The target is tributyrin esterase from Planctomycetota, possibly a single domain of the enzyme.

Target sequence: MTKEPQQPDHSFDISQMSDSELRSAMQSIPCQSDEDAPAPLVELTGLQGQHSAMMRCEMPLRFQATGELGDYAFAFCRDADVRLDGNVGHGAGDGMCGGVVLITGNAGCGLGSAMTGGTLAVYGSAGDRVGSAMRGGSIFVRGSVGDDTGAGALGGTIVVGGDAGDRLGDGLNNVTVFLRGKAKSLAPGVIEAPLRKREEVRLGLLLMGASIRGSASEFRRIIPKARLDAEEAGAGEIRPNWR

Starting minibinder sequence: GLNLSELDAREMIEILRIIRSLLRRALRFGYAPFPDEVFRFIAEIIIDFNEILKEREGEDAEEAKRLLREAKRLIKRYAKRFGVDDSGYDLDGD

In silico complex, binder last:
Amino acid sequence: MTKEPQQPDHSFDISQMSDSELRSAMQSIPCQSDEDAPAPLVELTGLQGQHSAMMRCEMPLRFQATGELGDYAFAFCRDADVRLDGNVGHGAGDGMCGGVVLITGNAGCGLGSAMTGGTLAVYGSAGDRVGSAMRGGSIFVRGSVGDDTGAGALGGTIVVGGDAGDRLGDGLNNVTVFLRGKAKSLAPGVIEAPLRKREEVRLGLLLMGASIRGSASEFRRIIPKARLDAEEAGAGEIRPNWR
Amino acid sequence: GLNLSELDAREMIEILRIIRSLLRRALRFGYAPFPDEVFRFIAEIIIDFNEILKEREGEDAEEAKRLLREAKRLIKRYAKRFGVDDSGYDLDGD
């Protein structure tokens, strides 16, 4: 936690509200006219495993919540700064294109699937298919991930602080996976490579953005073997795959 | 500071975009400053890139210089907003 919680400017009990009622209530929050003032703090209460919570959130608000959400939490989020002290189900952050979502507990399968932008962090562990089909943004899992992490990903960054399951990096294109633990197996055509100094600086900044403390130097890159071969041949630098 | 001279201009662009995102988020959503070590890390990168980019030419180097100018404006605004003493850093450069 970066600081003690302040008193919220607004509070909503989502167990008593539909998604449209919550969206309307958030849209009624006065626009800040002082550009030097931070965004309003909104507390969410009544978390009881609701599915599709905070779907398509595009309000420039800070959210604090404690409890459990179900599947597709924060799906298609475009804007917002969110801290959830608790767990989420499958498909958290699916299609997310902006904002920052920090989840201190665990996530299910499909974390950040089809993500195009933003930052999505899980401080516990996540299930299978983390970042599948992602095209941009950053996904952080401090704990372990399951099988098929990064499957079919075309852009973005995935950071895994624990172990990974089978077929890590299947079909990776312009995606870098940073791994601290061990993979049960790598997909064909990818390889572990050590970080260069340039990745250490970049990953260090990325970890700061996810509010994750720790040393970037403990990680390795999971990259296509062809990219490593090109780096070693000195055939000009390939841009790091972070979008 | 940091010895970042081995980075090429494209890598500097990518790092500067991350710094921009961090500073913009802090200005938009933050109620308190970064920890001191985070500010120092960002400031030192900006200072190092400013010196390195003086010797770089090309389209990528010009984009990196543009992003660097933006990062300088953002970190100065950040320092003013949160009362951070930035007098030990040359953040007012061209």

All structures and effects on binding described here are computed predictions, not laboratory measurements.

The first design combines E11L and R28N and is predicted to bind far worse than the starting binder, which serves as the reference until a design improves on it. Both mutations remove a charge from the binder's first helix. L11 still lies against target R198 but cannot keep the glutamate's salt bridge. N28 retains a backbone hydrogen bond to target A39 while losing the salt bridge to D79 and the contact with P60. The pose shifts, plausibly for want of these charge pairs, although their separate effects are unknown.

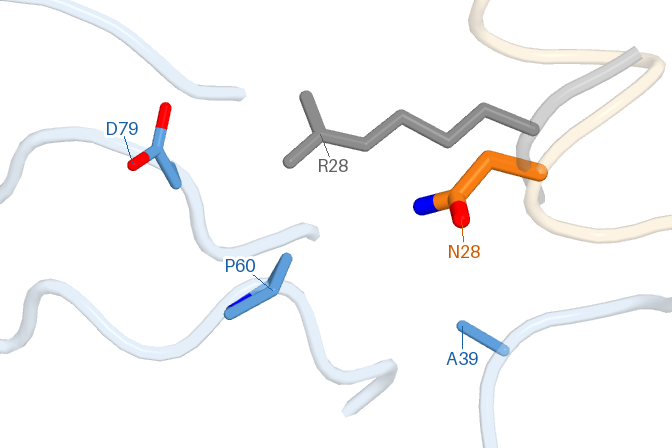
R28N beside target A39, P60 and D79, with the old side chain in gray, the new one in orange and target residues in blue. Throughout, dashed lines are the polar contacts of just the one model drawn; a bond that most other predictions lack is treated as absent in the text.

R28K alone is predicted to leave binding about the same. Lysine is also long and positive, and it reproduces the arginine's contacts with target A39, P60 and D79. Either basic residue seems to serve here, and the reference keeps R28.

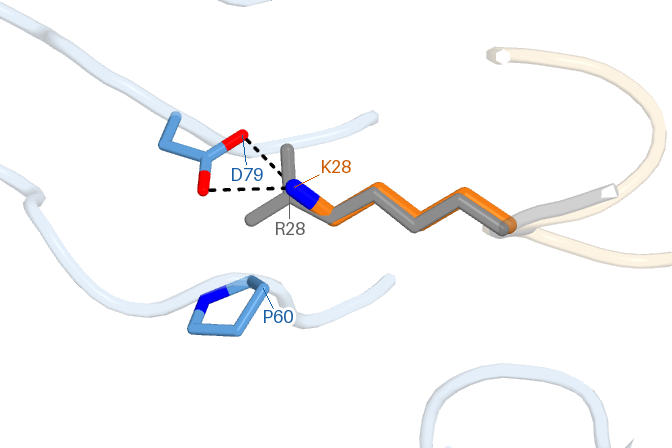
R28K with target P60 and D79.

Pairing E14D with R28K likewise makes no appreciable difference to predicted binding. E14, in the first helix, has no steady target contact, and D14 only grazes target R202, while K28 again stands in for arginine. The salt bridge between binder E37 and target R213 disappears without evident cost. Neither mutation is retained.

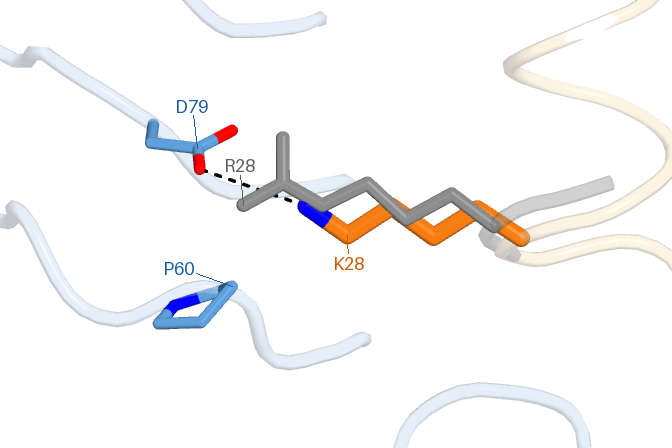
R28K, in the design that also carries E14D, with target P60 and D79.

With E57S, predicted binding is essentially unchanged. Neither glutamate nor serine at this binder loop position makes steady contact with the target, which probably explains the indifference. The reference stays as it is.

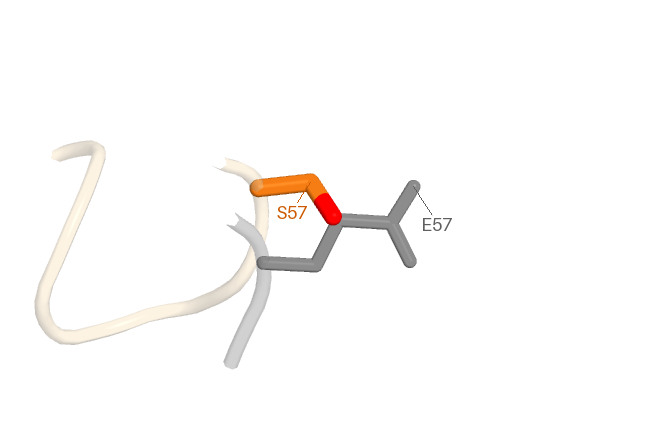
E57S, with no target residue near enough to be drawn.

The Y31H design is predicted to bind about as well as the reference and is not adopted. In the loop after the first helix, the tyrosine rests against target R62, whereas the smaller histidine forms a hydrogen bond to target D81. One interaction may compensate for the other. Binder R28 also loses touch with target P60, suggesting that this contact is dispensable.

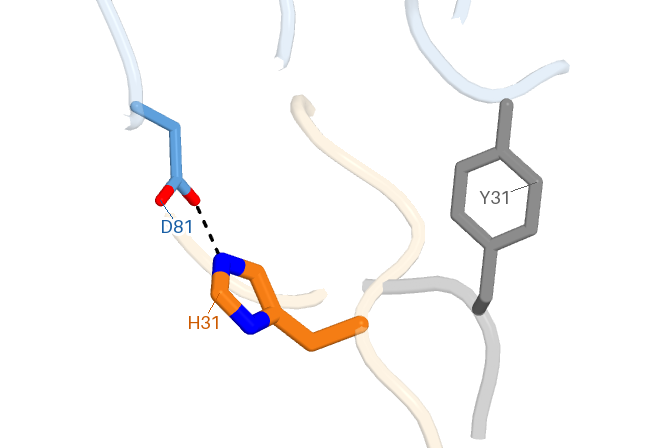
Y31H with target D81, the old binder laid onto the new pose.

Together, L7E and I45F are predicted to diminish binding sharply. L7, in the binder's opening loop, lies against target R198; the glutamate gives up that contact and sits near target E231, a like charge. In the second helix, I45 touches target L205, but the bulkier phenylalanine meets V201 and W242 instead. The pose shifts, and binder I15 leaves target V201. Repulsion, crowding or both may outweigh the contacts gained elsewhere, and the pair is discarded.

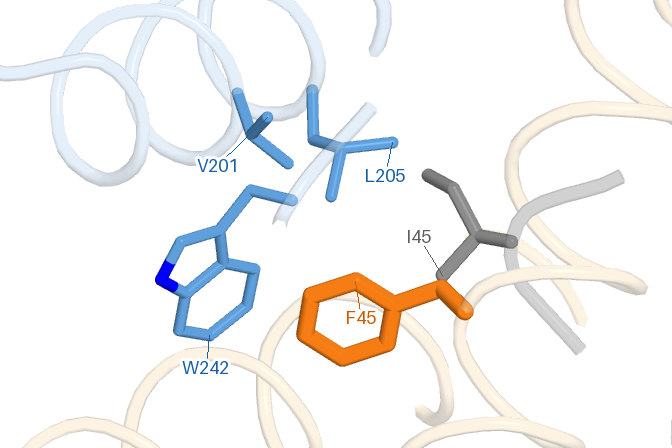
I45F with target V201, L205 and W242.

E37D has little effect on predicted binding and is not kept. Shortening this second-helix side chain by one carbon removes its salt bridge to target R213 and leaves it without a steady partner. The result supports the view that this bridge contributes little.

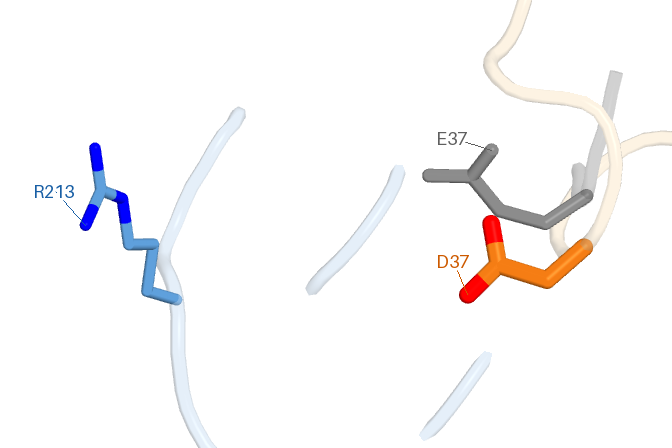
E37D with target R213.

A design carrying R25F and Y31D is predicted to bind much worse. From the first helix, R25 forms a salt bridge with target D81, donates a hydrogen bond to the backbone of G209 and leans on V100. Phenylalanine preserves only the V100 contact. D31, meanwhile, loses the tyrosine's contact with target R62, and the pose shifts. Trading a positive charge for a nonpolar ring and adding an acid probably suits this acidic patch poorly, so the reference stands.

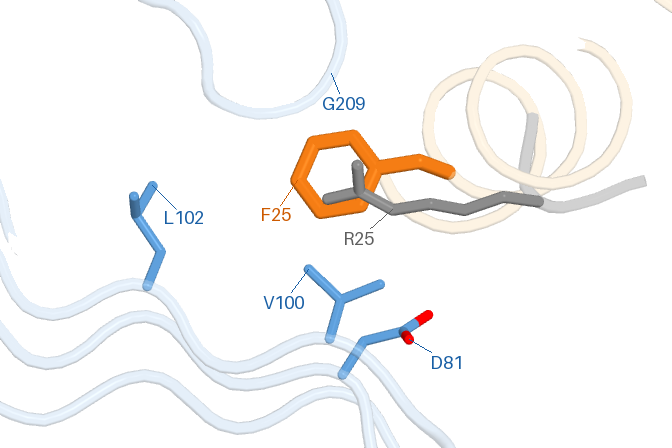
R25F with target D81, V100, L102 and G209.

N3I with I45V is predicted to diminish binding and is set aside. Near the binder's N terminus, asparagine and isoleucine both merely brush target K197. The clearer change is at position 45, where the shorter valine loses target L205 and scarcely reaches V201. Weaker hydrophobic packing is a reasonable explanation, though N3I may contribute.

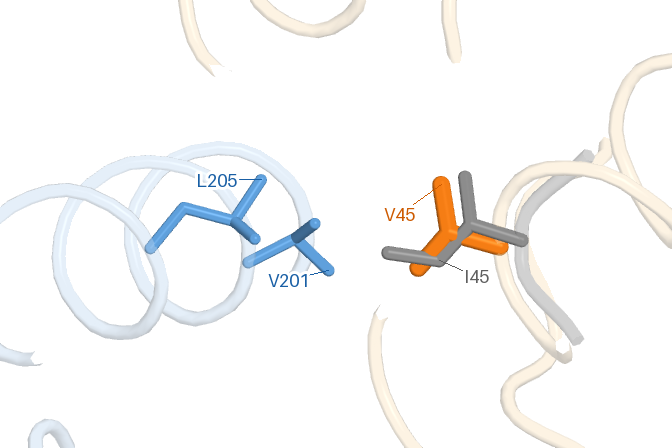
I45V with target V201 and L205.

The R28P design is predicted to bind worse, so arginine stays. Proline keeps the backbone hydrogen bond to target A39 and touches P38, but loses P60 and the salt bridge to D79. Since lysine preserves that bridge and is tolerated on its own, the missing charge is a likely cause. Proline may also strain the helix.

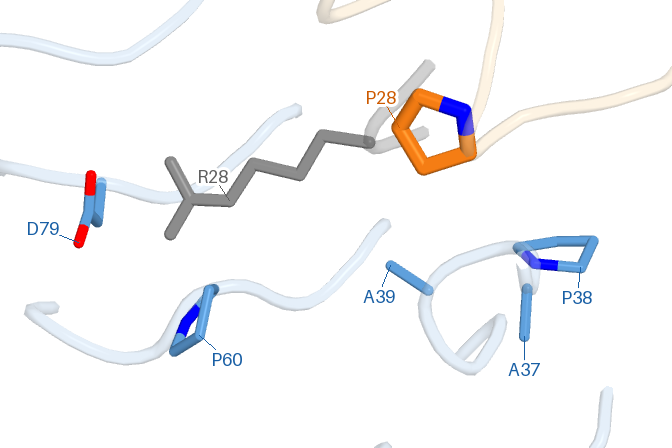
R28P with target A37, P38, A39, P60 and D79.

Combining F29Y and F41S is predicted to diminish binding, and neither is carried forward. Y29 occupies the same site as the phenylalanine, among target A39, P60, L61, R62 and D81, and exchanges a backbone hydrogen bond to R62 for a hydrogen bond to D79. F41, in the second helix, covers target V201, L205 and M208, whereas the small, polar serine hardly reaches M208. Uncovering this hydrophobic surface seems the likelier cause, but the two effects are not separated.

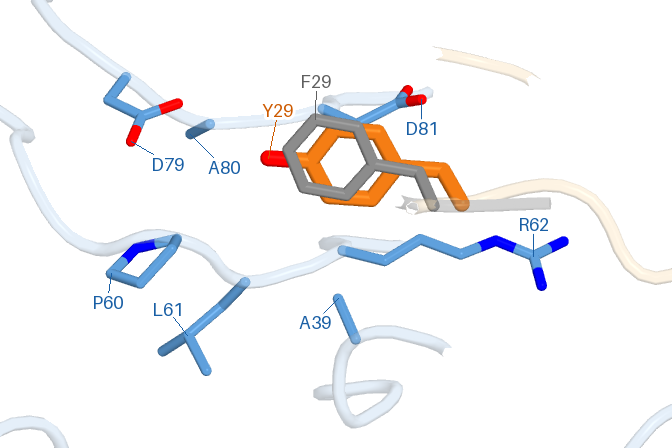
F29Y with target A39, P60, L61, R62, D79, A80 and D81.

When N3P accompanies R28K, the binder is predicted to bind worse, and the reference is again unchanged. P3 makes fuller contact with target K197 than the asparagine does, and K28 keeps its salt bridge to target D79 while losing P60. Because R28K alone is neutral, suspicion falls on the proline or the combination, but the contacts offer no clear explanation.

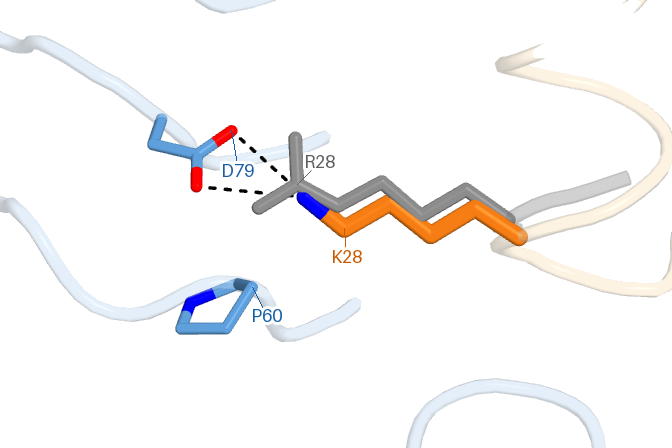
R28K, in the design that also carries N3P, with target P60 and D79.

E11D and E14D together are predicted to boost binding greatly. D11 keeps the packing and salt bridge with target R198 and adds a bridge to R239, while D14 lies against target W242, where E14 has no steady contact. Nearby, binder D8 also pairs with R239, and binder L7 gains target K197. The shorter acids appear to let this end of the binder settle against the target's basic helix and C-terminal loop. E14D brings no gain alongside R28K, so D11 or the pairing may be what matters, but E11D is never tested alone. This design becomes the reference.

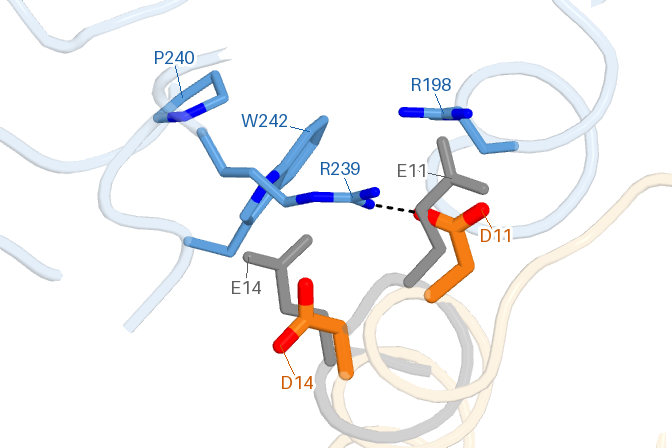
E11D and E14D with target R198, R239, P240 and W242.

Against this new reference, R25L with F41M is predicted to diminish binding severely and is dropped. L25 touches target V100 but, like phenylalanine at this position, forms neither the salt bridge to D81 nor the hydrogen bond to G209. M41 maintains the contacts of F41 with target L205 and M208. The contacts thus point toward the loss of the arginine, although the flexible methionine may also fit less snugly than a ring.

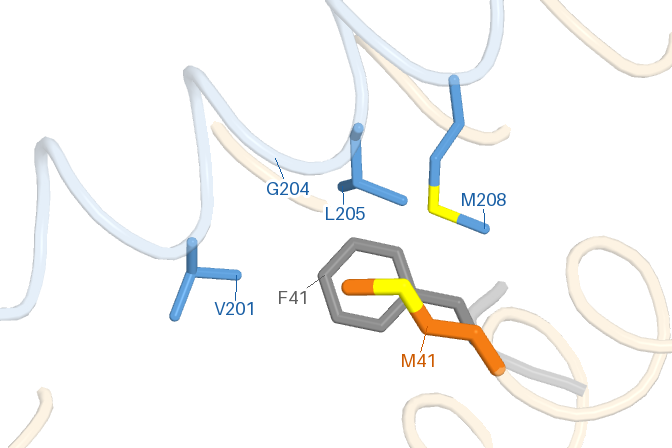
F41M with target V201, G204, L205 and M208.

The F34I and P35Y design is predicted to bind much as the reference does and is not taken further. Where the loop meets the second helix, neither original residue has a steady target contact; I34 only skims target M1, and Y35 finds no partner. Hydrogen bonds from binder R25 and R77 to the backbones of target G209 and E35, respectively, lapse without apparent penalty.

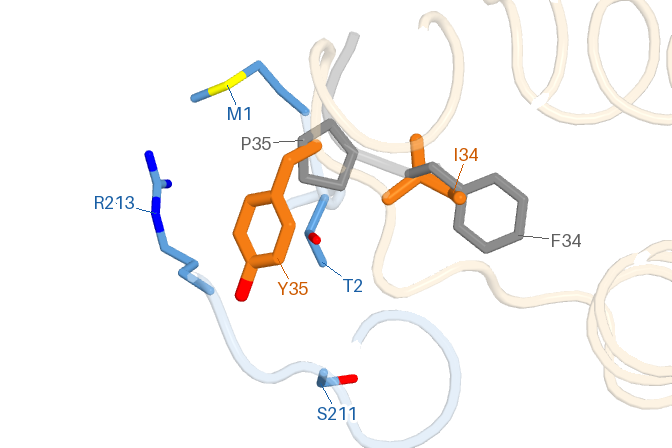
F34I and P35Y with target M1, T2, S211 and R213.

Introducing F41L and R81Y gives a design predicted to bind worse, so both are left behind. The smaller L41 holds target M208 but loses L205. In the third helix, Y81 makes no steady contact, whereas R81 donates a hydrogen bond to the backbone of target D36. Thinner hydrophobic packing and a looser hold on this acidic loop could each contribute.

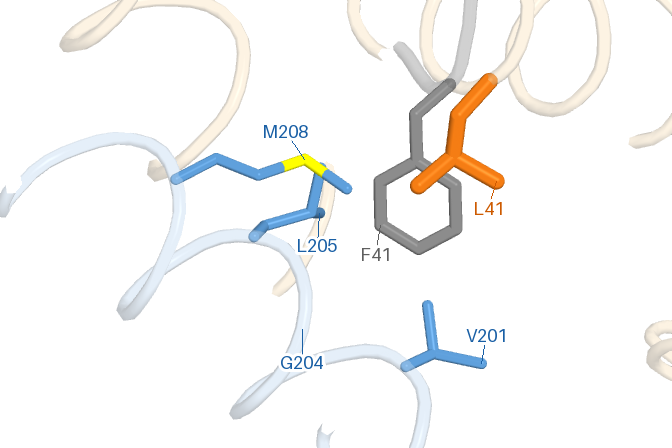
F41L with target V201, G204, L205 and M208.

I19A is predicted to boost binding. Alanine at this first-helix position still touches target L205, while the contacts around it rearrange. Binder L22 moves from target L205 to M208 and G209, and binder D14 gains a salt bridge to target R202. Hydrogen bonds from binder R25 to target G209 and from binder R28 to target A39 are lost. A small, helix-favoring residue may let the helix seat more comfortably than the branched isoleucine allows. The mutation joins D11 and D14 in the reference.

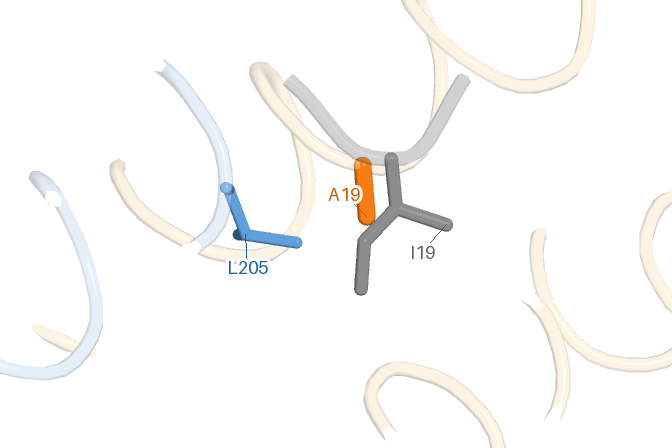
I19A with target L205.

P33Q leaves predicted binding roughly where it is and is not adopted. Both proline and glutamine in this binder loop make only glancing contact with target S211. The neighboring F34 loses its contact with target M208, apparently at little cost.

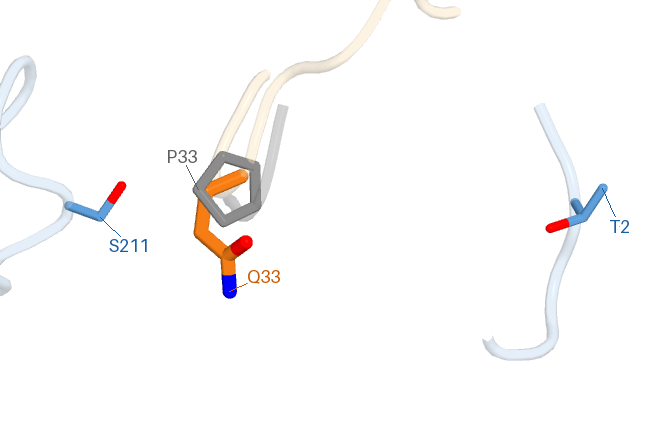
P33Q with target T2 and S211.

The best design overall carries E11D, E14D and I19A. It is predicted to bind far better than the starting binder, with a confidently modelled interface.

Final sequence: GLNLSELDARDMIDILRIARSLLRRALRFGYAPFPDEVFRFIAEIIIDFNEILKEREGEDAEEAKRLLREAKRLIKRYAKRFGVDDSGYDLDGD

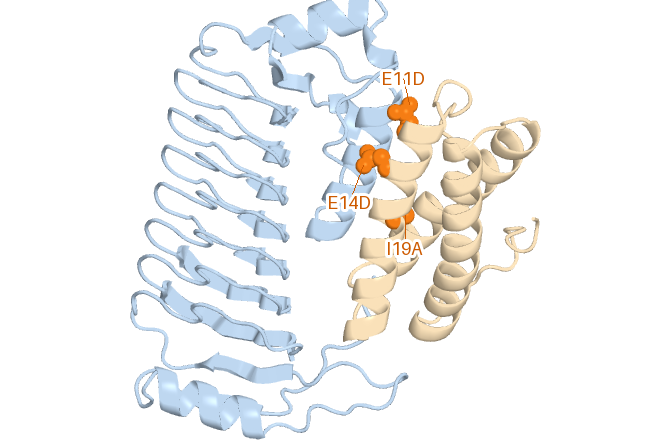
The final complex, with the target in pale blue, the binder in pale orange and the side chains that differ from the start as orange spheres.

The predictions favor a binder that covers the hydrophobic helix face formed by target V201, L205, L206 and M208 and matches the charges on either side. Binder I15, I18, L22, V38, F41, I42 and I45 supply the nonpolar surface. Size appears to matter: alanine is preferred to isoleucine at position 19, while designs that replace F41, or make I45 smaller or larger, all fare worse, though always with a second mutation present.

On the basic side, target R198, R202 and R239 pair with acids at binder positions 8, 11 and 14, with aspartates at 11 and 14 favored together. On the acidic side, the predictions favor arginine at 25 and arginine or lysine at 28, both of which reach target D79 in the final model. The aromatic F29 sits beside target P60 and R62, and binder R77 and R81 engage the loop around target E35 and D36.

Binder positions 33, 34, 35, 37 and 57 tolerate the substitutions tried, as position 31 tolerates histidine. The changes to avoid, on these predictions, are removing the charge at 11, 25 or 28, placing an acid at 7 near target E231, introducing proline at 3 or 28, and stripping hydrophobic cover from target L205.